The target is the ribosomal subunit interface protein from Microbulbifer.

Target sequence: MIELEINAENYDLTDDLKKHIEEKFGGLDEYLNTLERARIAVSWEGGENEQSRVSTQVWGPGHQFDASDIDWQAITAIDKAHHKLLKQIRREHSREISERNRR

Starting binder sequence: MKEYERLLKELKEKGIYDPDLIEKLIFYIHKQVEEIGDPLIEVFEKLNDVDIYDEEYLKNNKDEIYSLFEKAQEIIKKAEQ

Predicted structure:
Amino acid sequence: MIELEINAENYDLTDDLKKHIEEKFGGLDEYLNTLERARIAVSWEGGENEQSRVSTQVWGPGHQFDASDIDWQAITAIDKAHHKLLKQIRREHSREISERNRR
Amino acid sequence: MKEYERLLKELKEKGIYDPDLIEKLIFYIHKQVEEIGDPLIEVFEKLNDVDIYDEEYLKNNKDEIYSLFEKAQEIIKKAEQ
């Protein structure tokens, strides 16, 4: 079970959005079992972009992964950032398996 | 393996642009990499590199992506025997 911290800056974090983040990021240790903590930040970027920014971090002993994305819909920004994070996690796990097999 | 076959059939029927289905298929493959190793890793890494939110890319490359999922299926089935 990952320890999950969710923060918002200049953004009204609804219960539905918070639940969506928990569903996406709460089980990241299923992908790499040494992961312990995640931090998700949602912010509104006014001015030129008028978009939601989602920044994600997940870490544990010997690993730290970071990904971010933007979208005018916060749900979509969350999903895209989550996908970027998963790609990194899965690549690292695959690399570790390959190194184990080369012994 | 029945779940993987069901998901892949569903993806082909609904069309390639379904990020949730693609994620489920990749997750299944990823779990099998731990046990199977080398034969599956190359196929897995190619699928893991796909930007599943790029609808145009997915549609333009769907035959290759389906072929990779089918190759993964073949490898996994062989390992289960």

Every structure and outcome described here came from a model's prediction, and none from an experiment.

## Round 1

The variant with binder phenylalanine 27 to lysine and asparagine 48 to aspartate was predicted to bind far less strongly. In helix 2, Phe27 had rested against the target's Tyr31. In helix 3, Asn48 had hydrogen-bonded to the target's Arg90 and Lys87 backbone. The variant could not be placed reliably, so either new charge might have been responsible. The starting sequence remained the working design.

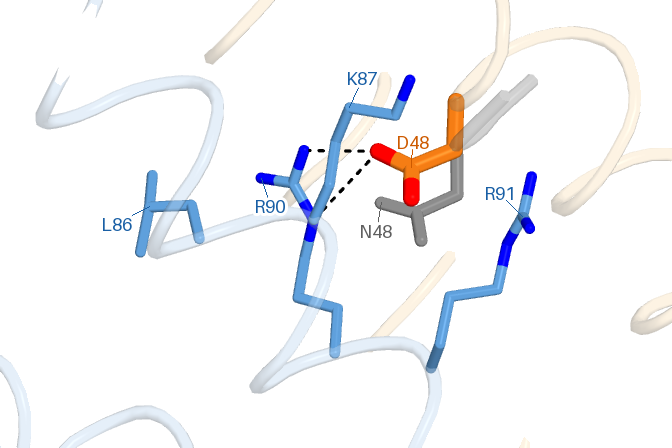
Binder asparagine 48 to aspartate near target Lys87, Arg90 and Arg91, with the old side chain gray, the new one orange and target residues blue. Dashes in these pictures mark polar contacts in a single prediction; the description keeps to bonds found in a majority of the models.

## Round 2

With histidine 30 to phenylalanine and alanine 79 to histidine, the modelled interface bound much better. Binder Phe30 lay against the target's Tyr31, Arg90 and His93, as the histidine had, but gave up the hydrogen bond to His93. A nonpolar ring plausibly suited those flat side chains better. The backbone of binder Asp49 also gained a hydrogen bond to target Lys87. Position 79, in helix 4, made no lasting target contact, though an indirect contribution could not be excluded. Both mutations entered the working design.

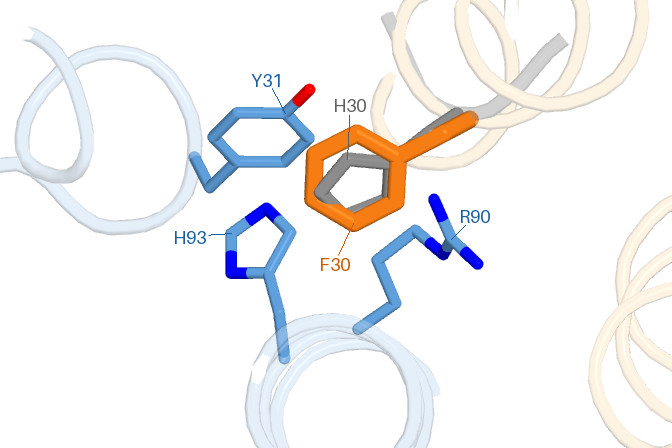
Binder histidine 30 to phenylalanine among target Tyr31, Arg90 and His93.

## Round 3

After glutamate 23 to aspartate and tyrosine 53 to leucine, the binder showed a loss in predicted affinity. In helix 2, the shorter Asp23 kept the salt bridge to target Arg90 but no longer hydrogen-bonded to target His83. In the binder loop after helix 3, Leu53 still met the target's Asp79, Lys80 and His83, perhaps less snugly than a ring. Binder Asp49 also lost its new backbone bond. Neither mutation was kept.

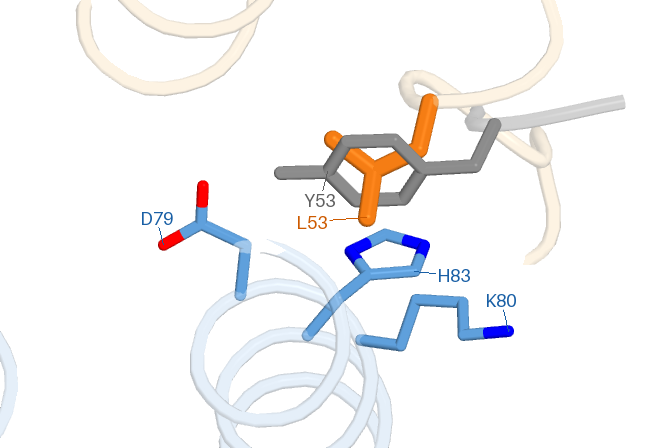
Binder tyrosine 53 to leucine beside target Asp79, Lys80 and His83.

## Round 4

Next to the working design, the variant with asparagine 48 to threonine and aspartate 49 to glutamate was computed to bind far worse. Binder Thr48 still touched target Arg90 but lost the amide's hydrogen bonds to that residue and to the Lys87 backbone. Binder Glu49 retained the salt bridge to target Arg91, though not the backbone bond to Lys87. Binder residues 30, 41 and 44 also lost packing, suggesting a wider shift. The pair was dropped.

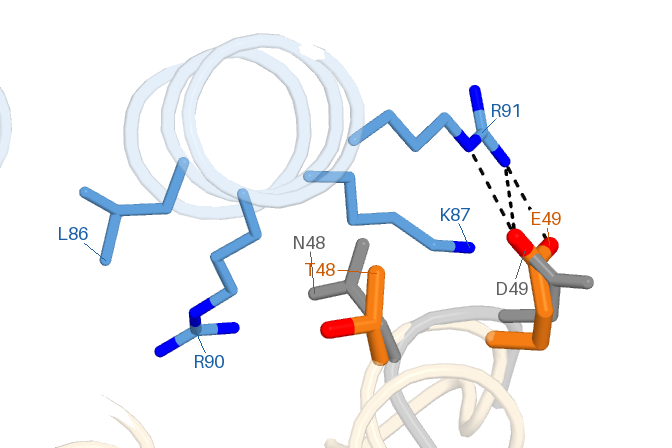
Binder asparagine 48 to threonine and aspartate 49 to glutamate near target Lys87, Arg90 and Arg91.

## Round 5

For valine 33 to arginine with glutamate 34 to aspartate, the prediction was much weaker binding. Both helix 2 residues had leaned on target Ile97, and Glu34 had formed a salt bridge with target Arg100. No dependable arrangement emerged for the variant. A long cation may have sat poorly beside that hydrophobic patch and the nearby arginine, but the mutations were not separated. The working design stood.

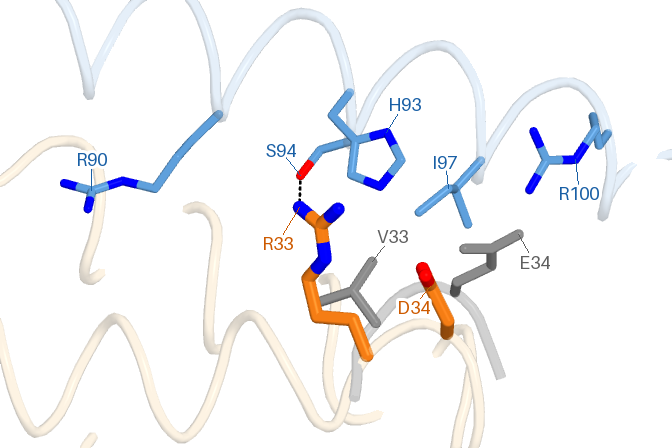
Binder valine 33 to arginine and glutamate 34 to aspartate near target His93, Ile97 and Arg100.

## Round 6

The variant with phenylalanine 30 to arginine and glycine 37 to methionine was expected to bind far less strongly. Its position on the target was uncertain. Binder Arg30 would have brought positive charge right beside target Arg90. Binder Gly37, which had only grazed target Asn101, may also have provided flexibility needed in the loop between helices 2 and 3. Both mutations were discarded.

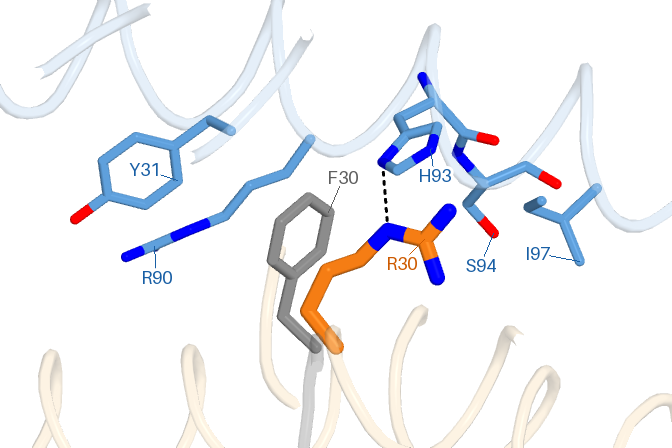
Binder phenylalanine 30 to arginine among target Tyr31, Arg90 and His93.

## Round 7

With phenylalanine 30 to leucine and glutamate 34 to serine, the predicted interface bound much worse. Binder Leu30 touched the target's Arg90, His93 and Ser94 but lost Tyr31, hinting that hydrophobicity without a ring was insufficient. Binder Ser34 stayed against target Ile97 without the salt bridge to Arg100. Binder Glu23 and Glu45 also lost their polar links to the target. Neither mutation went forward.

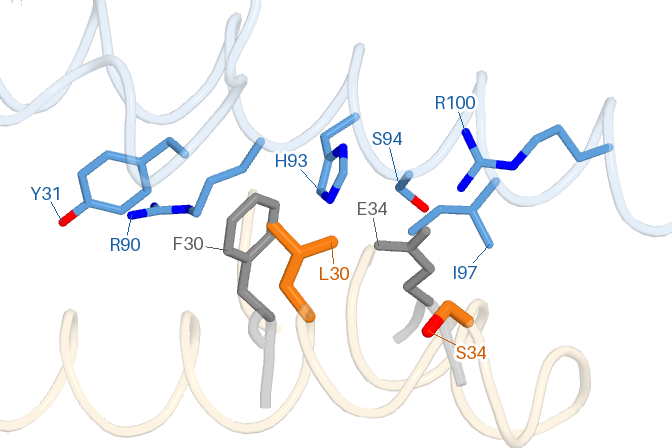
Binder phenylalanine 30 to leucine and glutamate 34 to serine near target Tyr31, Arg90, His93, Ile97 and Arg100.

## Round 8

After isoleucine 41 to proline and aspartate 51 to phenylalanine, computed affinity fell sharply. Binder Ile41 had lain against target Ser98, whereas the proline merely brushed Ser94 and may have distorted helix 3. In the loop, binder Phe51 found no real purchase, skimming target Lys87 much as the aspartate had. Binder Val33 came away from target Ile97, and binder Glu45 and Asp49 lost hydrogen bonds. The working design was unchanged.

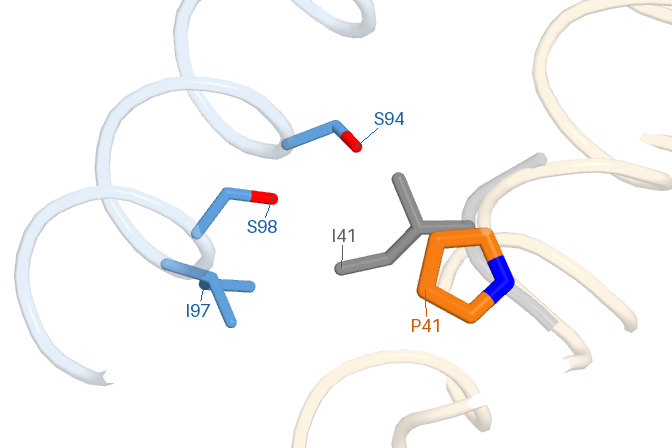
Binder isoleucine 41 to proline near target Ser94, Ile97 and Ser98.

## Round 9

Compared with the working design, the variant with glutamate 23 to glutamine and phenylalanine 30 to serine was predicted to bind far worse. The model could not settle on a placement. Glutamine removed the charge that had paired with target Arg90, and serine removed the ring lying against that same arginine, so one region probably lost electrostatic and packing support together. The pair was set aside.

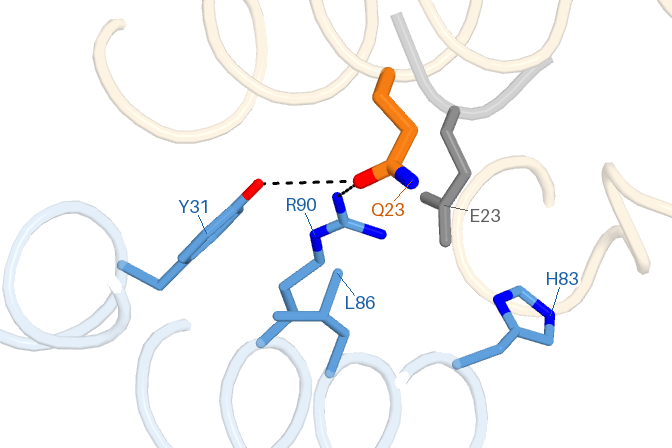
Binder glutamate 23 to glutamine near target His83, Leu86 and Arg90.

## Round 10

For asparagine 48 to aspartate with tyrosine 53 to phenylalanine, the computed verdict was much weaker binding. Binder Asp48 gained a salt bridge to target Arg90 but lost the hydrogen bond to the Lys87 backbone, consistent with a carboxylate being unable to donate one. Binder Phe53 kept the tyrosine's neighbors. The backbone bonds from binder Asp49 and Val50 to target Lys87 and His83 disappeared, and binder Asp20 came near the like-charged target Asp79. Neither mutation was retained.

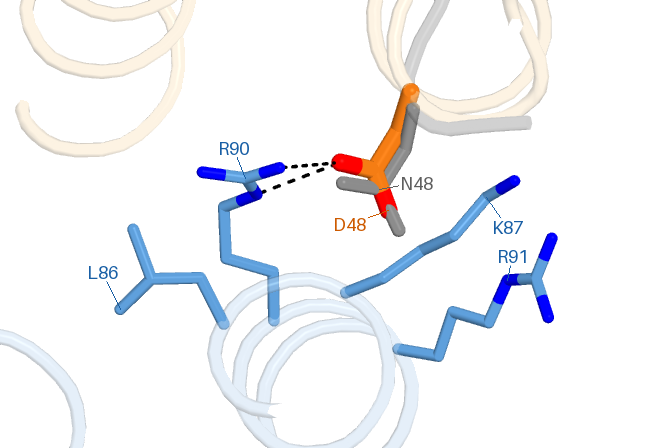
Binder asparagine 48 to aspartate beside target Lys87, Arg90 and Arg91.

## Round 11

The variant with phenylalanine 30 to tryptophan and valine 50 to proline was predicted to bind far less strongly. No trustworthy complex was obtained. The indole may have been too large for the space among the target's Tyr31, Arg90 and His93. Equally, proline lacks an amide hydrogen and could have reshaped the binder loop where the Val50 backbone had bonded to target His83. Both mutations were dropped.

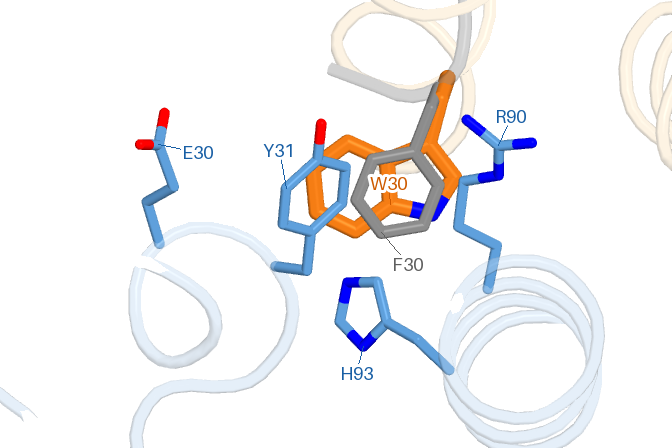
Binder phenylalanine 30 to tryptophan among target Glu30, Tyr31, Arg90 and His93.

## Round 12

With glutamate 34 to aspartate and isoleucine 52 to valine, the modelled interface bound better. Binder Asp34 stayed against target Ile97 but gave up the Arg100 salt bridge, which was apparently dispensable. Binder Val52 kept its packing against target His83 and added a backbone hydrogen bond to it, perhaps because the smaller side chain let the loop settle closer. Binder Ile41 moved from target Ser98 to Ile97. Both mutations joined the working design, and the tolerance of Asp34 pointed toward binder Arg33 as the problem in round 5.

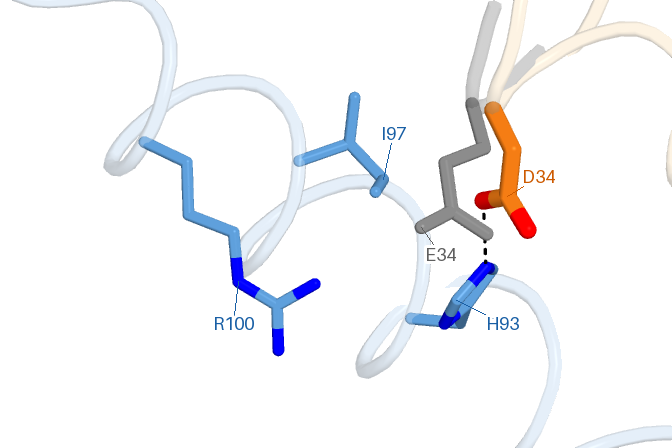
Binder glutamate 34 to aspartate near target His93, Ile97 and Arg100.

## Round 13

After isoleucine 41 to threonine and aspartate 51 to leucine, the binder showed a large loss in expected affinity. Smaller and more polar, binder Thr41 lost the hydrophobic contact with target Ile97 and only skimmed Ser94 and Ser98. Binder Leu51 hardly reached target Lys87. Hydrogen bonds from binder Glu45, Asp49 and Val50 vanished too, so either end of helix 3 could have been the source. The working design stayed.

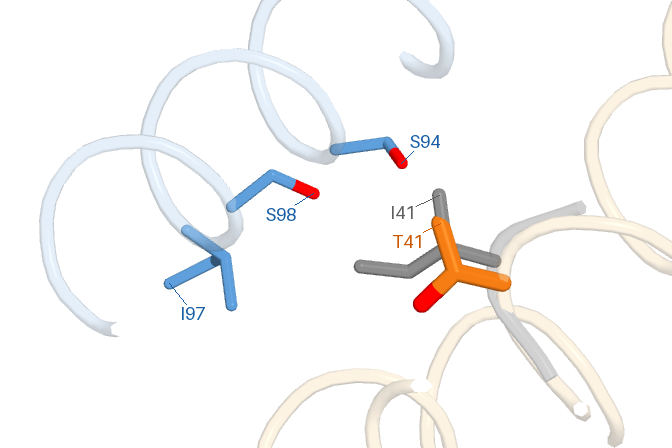
Binder isoleucine 41 to threonine near target Ser94, Ile97 and Ser98.

## Round 14

Beside the working design, the variant with glutamate 23 to proline and tyrosine 53 to phenylalanine was modelled as binding far worse. Binder Pro23 abandoned the target's His83 and Arg90 and may have strained helix 2. Binder Phe53 again preserved the tyrosine's packing, although a cost from the missing hydroxyl remained possible. Salt bridges from binder Asp20 to target Lys24 and from binder Asp49 to target Arg91 also broke. Neither mutation was kept.

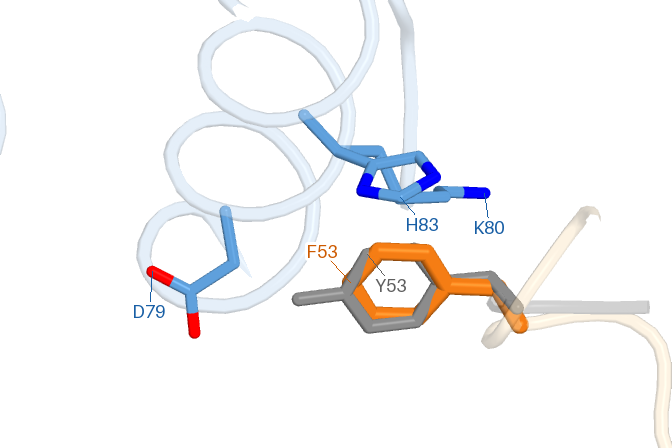
Binder tyrosine 53 to phenylalanine beside target Asp79, Lys80 and His83.

## Round 15

For aspartate 49 to proline with tyrosine 53 to valine, the prediction was a much poorer binder. Binder Pro49 lost both the backbone bond to target Lys87 and the salt bridge to Arg91. The short binder Val53 reached target His83 but no longer Asp79 or Lys80. Binder Asn48 traded its bond to the target's Lys87 backbone for backbone bonds with Arg90, and binder Val50 released target His83, suggesting that this segment had slipped. The pair was discarded.

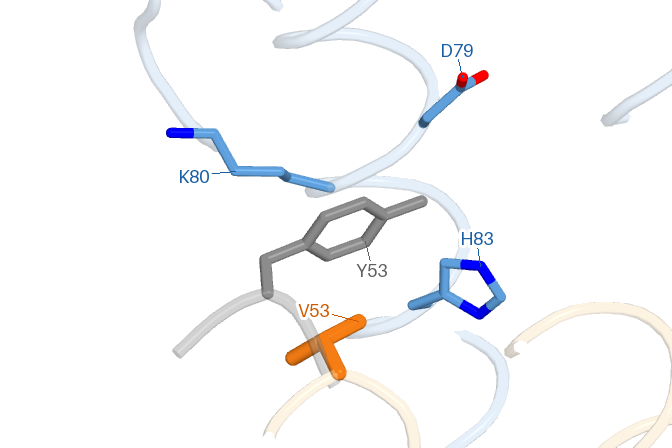
Binder tyrosine 53 to valine beside target Asp79, Lys80 and His83.

## Round 16

The variant with glutamate 45 to glutamine and aspartate 51 to leucine was computed to bind far less strongly. Local contacts explained little: binder Gln45 still hydrogen-bonded to target Ser94, and position 51 remained peripheral. Yet binder residues 49, 50 and 52 all lost their backbone bonds to the target. As in rounds 8 and 13, removing Asp51 may have unsettled the loop, or reduced attraction to this basic surface. The working design was retained.

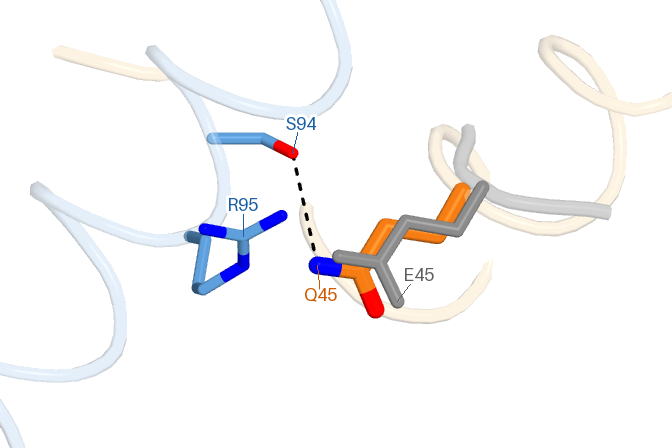
Binder glutamate 45 to glutamine near target Ser94 and Arg95.

## Round 17

With isoleucine 26 to leucine and phenylalanine 44 to leucine, the predicted interface bound better. Binder Leu26 kept the contact with target Arg90, while Leu44 largely withdrew from the target's Arg90 and Ser94. Less bulk may have let helix 3 reseat, since binder Asp38 gained a hydrogen bond to target Ser98 and binder Ile41 gained contact with Ser94. The gain came despite lost hydrogen bonds from binder Glu45 and Asp49. Both leucines were carried forward, with neither tested alone.

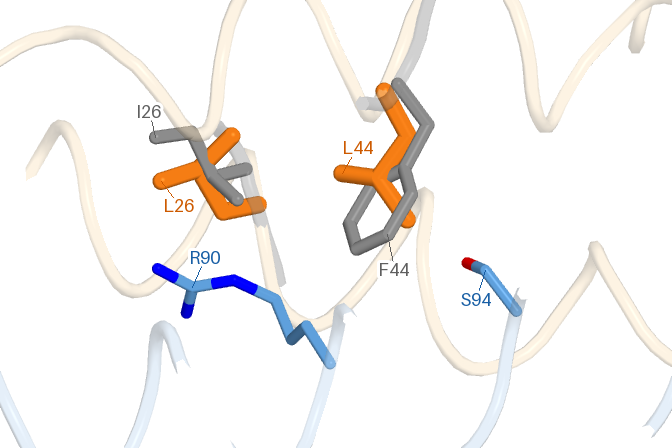
Binder phenylalanine 44 to leucine and isoleucine 26 to leucine near target Arg90 and Ser94.

## Round 18

After phenylalanine 27 to isoleucine and aspartate 38 to glutamine, predicted affinity fell. Binder Phe27 had covered the target's Glu30 and Tyr31, but the isoleucine reached only Tyr31. Binder Gln38 lost the hydrogen bond to target Ser98. Backbone bonds from binder Asp34 to target Arg100 and from binder Val50 to target His83 also went. The broad ring, the short acid or both had probably helped seat the binder, and both stayed.

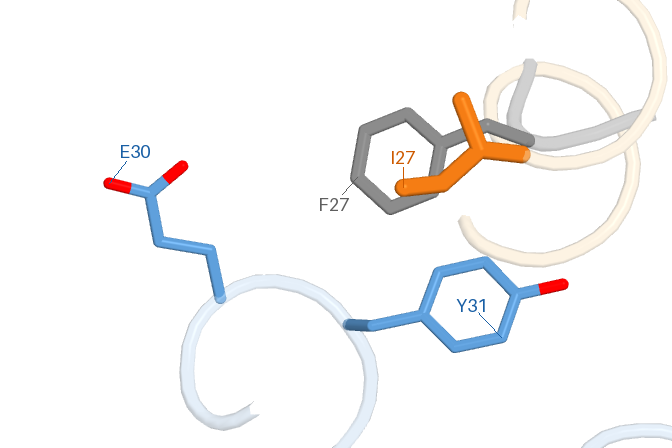
Binder phenylalanine 27 to isoleucine beside target Glu30 and Tyr31.

## Round 19

Next to the working design, the variant with valine 33 to alanine and aspartate 49 to glutamate was expected to bind about equally well. Binder Val33 had by then only grazed the target's His93 and Ile97, leaving little to lose. Binder Glu49 gave up the salt bridge to target Arg91, and contacts from binder Asp38 and Ile41 to the target's Ser98 and Ser94 lapsed, at no evident net cost. This hinted that Thr48 had been the greater liability in round 4, though the background differed. The mutations were not adopted.

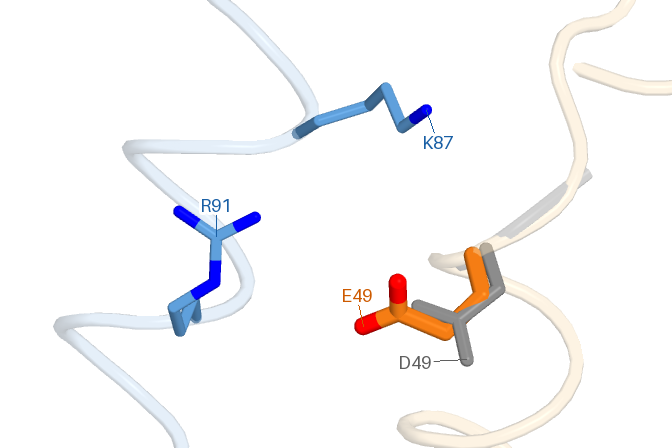
Binder aspartate 49 to glutamate near target Lys87 and Arg91.

## The final design and what the target favored

The best design came from round 17 and carried Leu26, Phe30, Asp34, Leu44, Val52 and His79. Its complex was modelled with confidence, and it was predicted to bind far better than the start.

Final binder sequence: MKEYERLLKELKEKGIYDPDLIEKLLFYIFKQVDEIGDPLIEVLEKLNDVDVYDEEYLKNNKDEIYSLFEKAQEIIKKHEQ

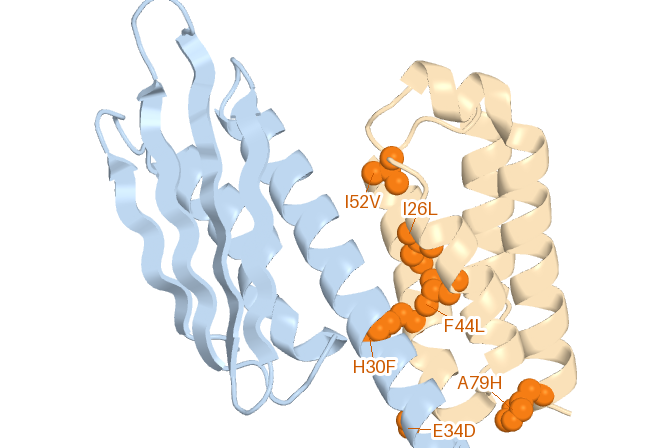
The whole final complex, with the target pale blue, the binder pale orange and side chains that differ from the start as orange spheres.

Because mutations came in pairs, each positional preference is an inference. The predictions favored surrounding target Arg90 with binder Glu23 for charge, Leu26 and Phe30 for packing, and Asn48 for hydrogen bonding. Phenylalanines at binder positions 27 and 30 suited target Tyr31, and the Asn48 amide also reached the target's Lys87 backbone. Toward the target's Ile97 and Ser98, they favored hydrophobic Ile41 and a short acid at binder position 38, with leucine accepted at 44.

Around target His83, the predictions favored a binder loop offering backbone hydrogen bonds from Val50 and Val52, with Asp51 retained and Tyr53 spanning the target's Asp79, Lys80 and His83. Salt bridges to the target's Arg91 and Arg100 appeared optional. The predictions disfavored variants that put new positive charges on binder helix 2, prolines in the contacting helices or loop, or hydrophobic residues at position 51, and those that replaced Glu23, Phe30 or Asn48.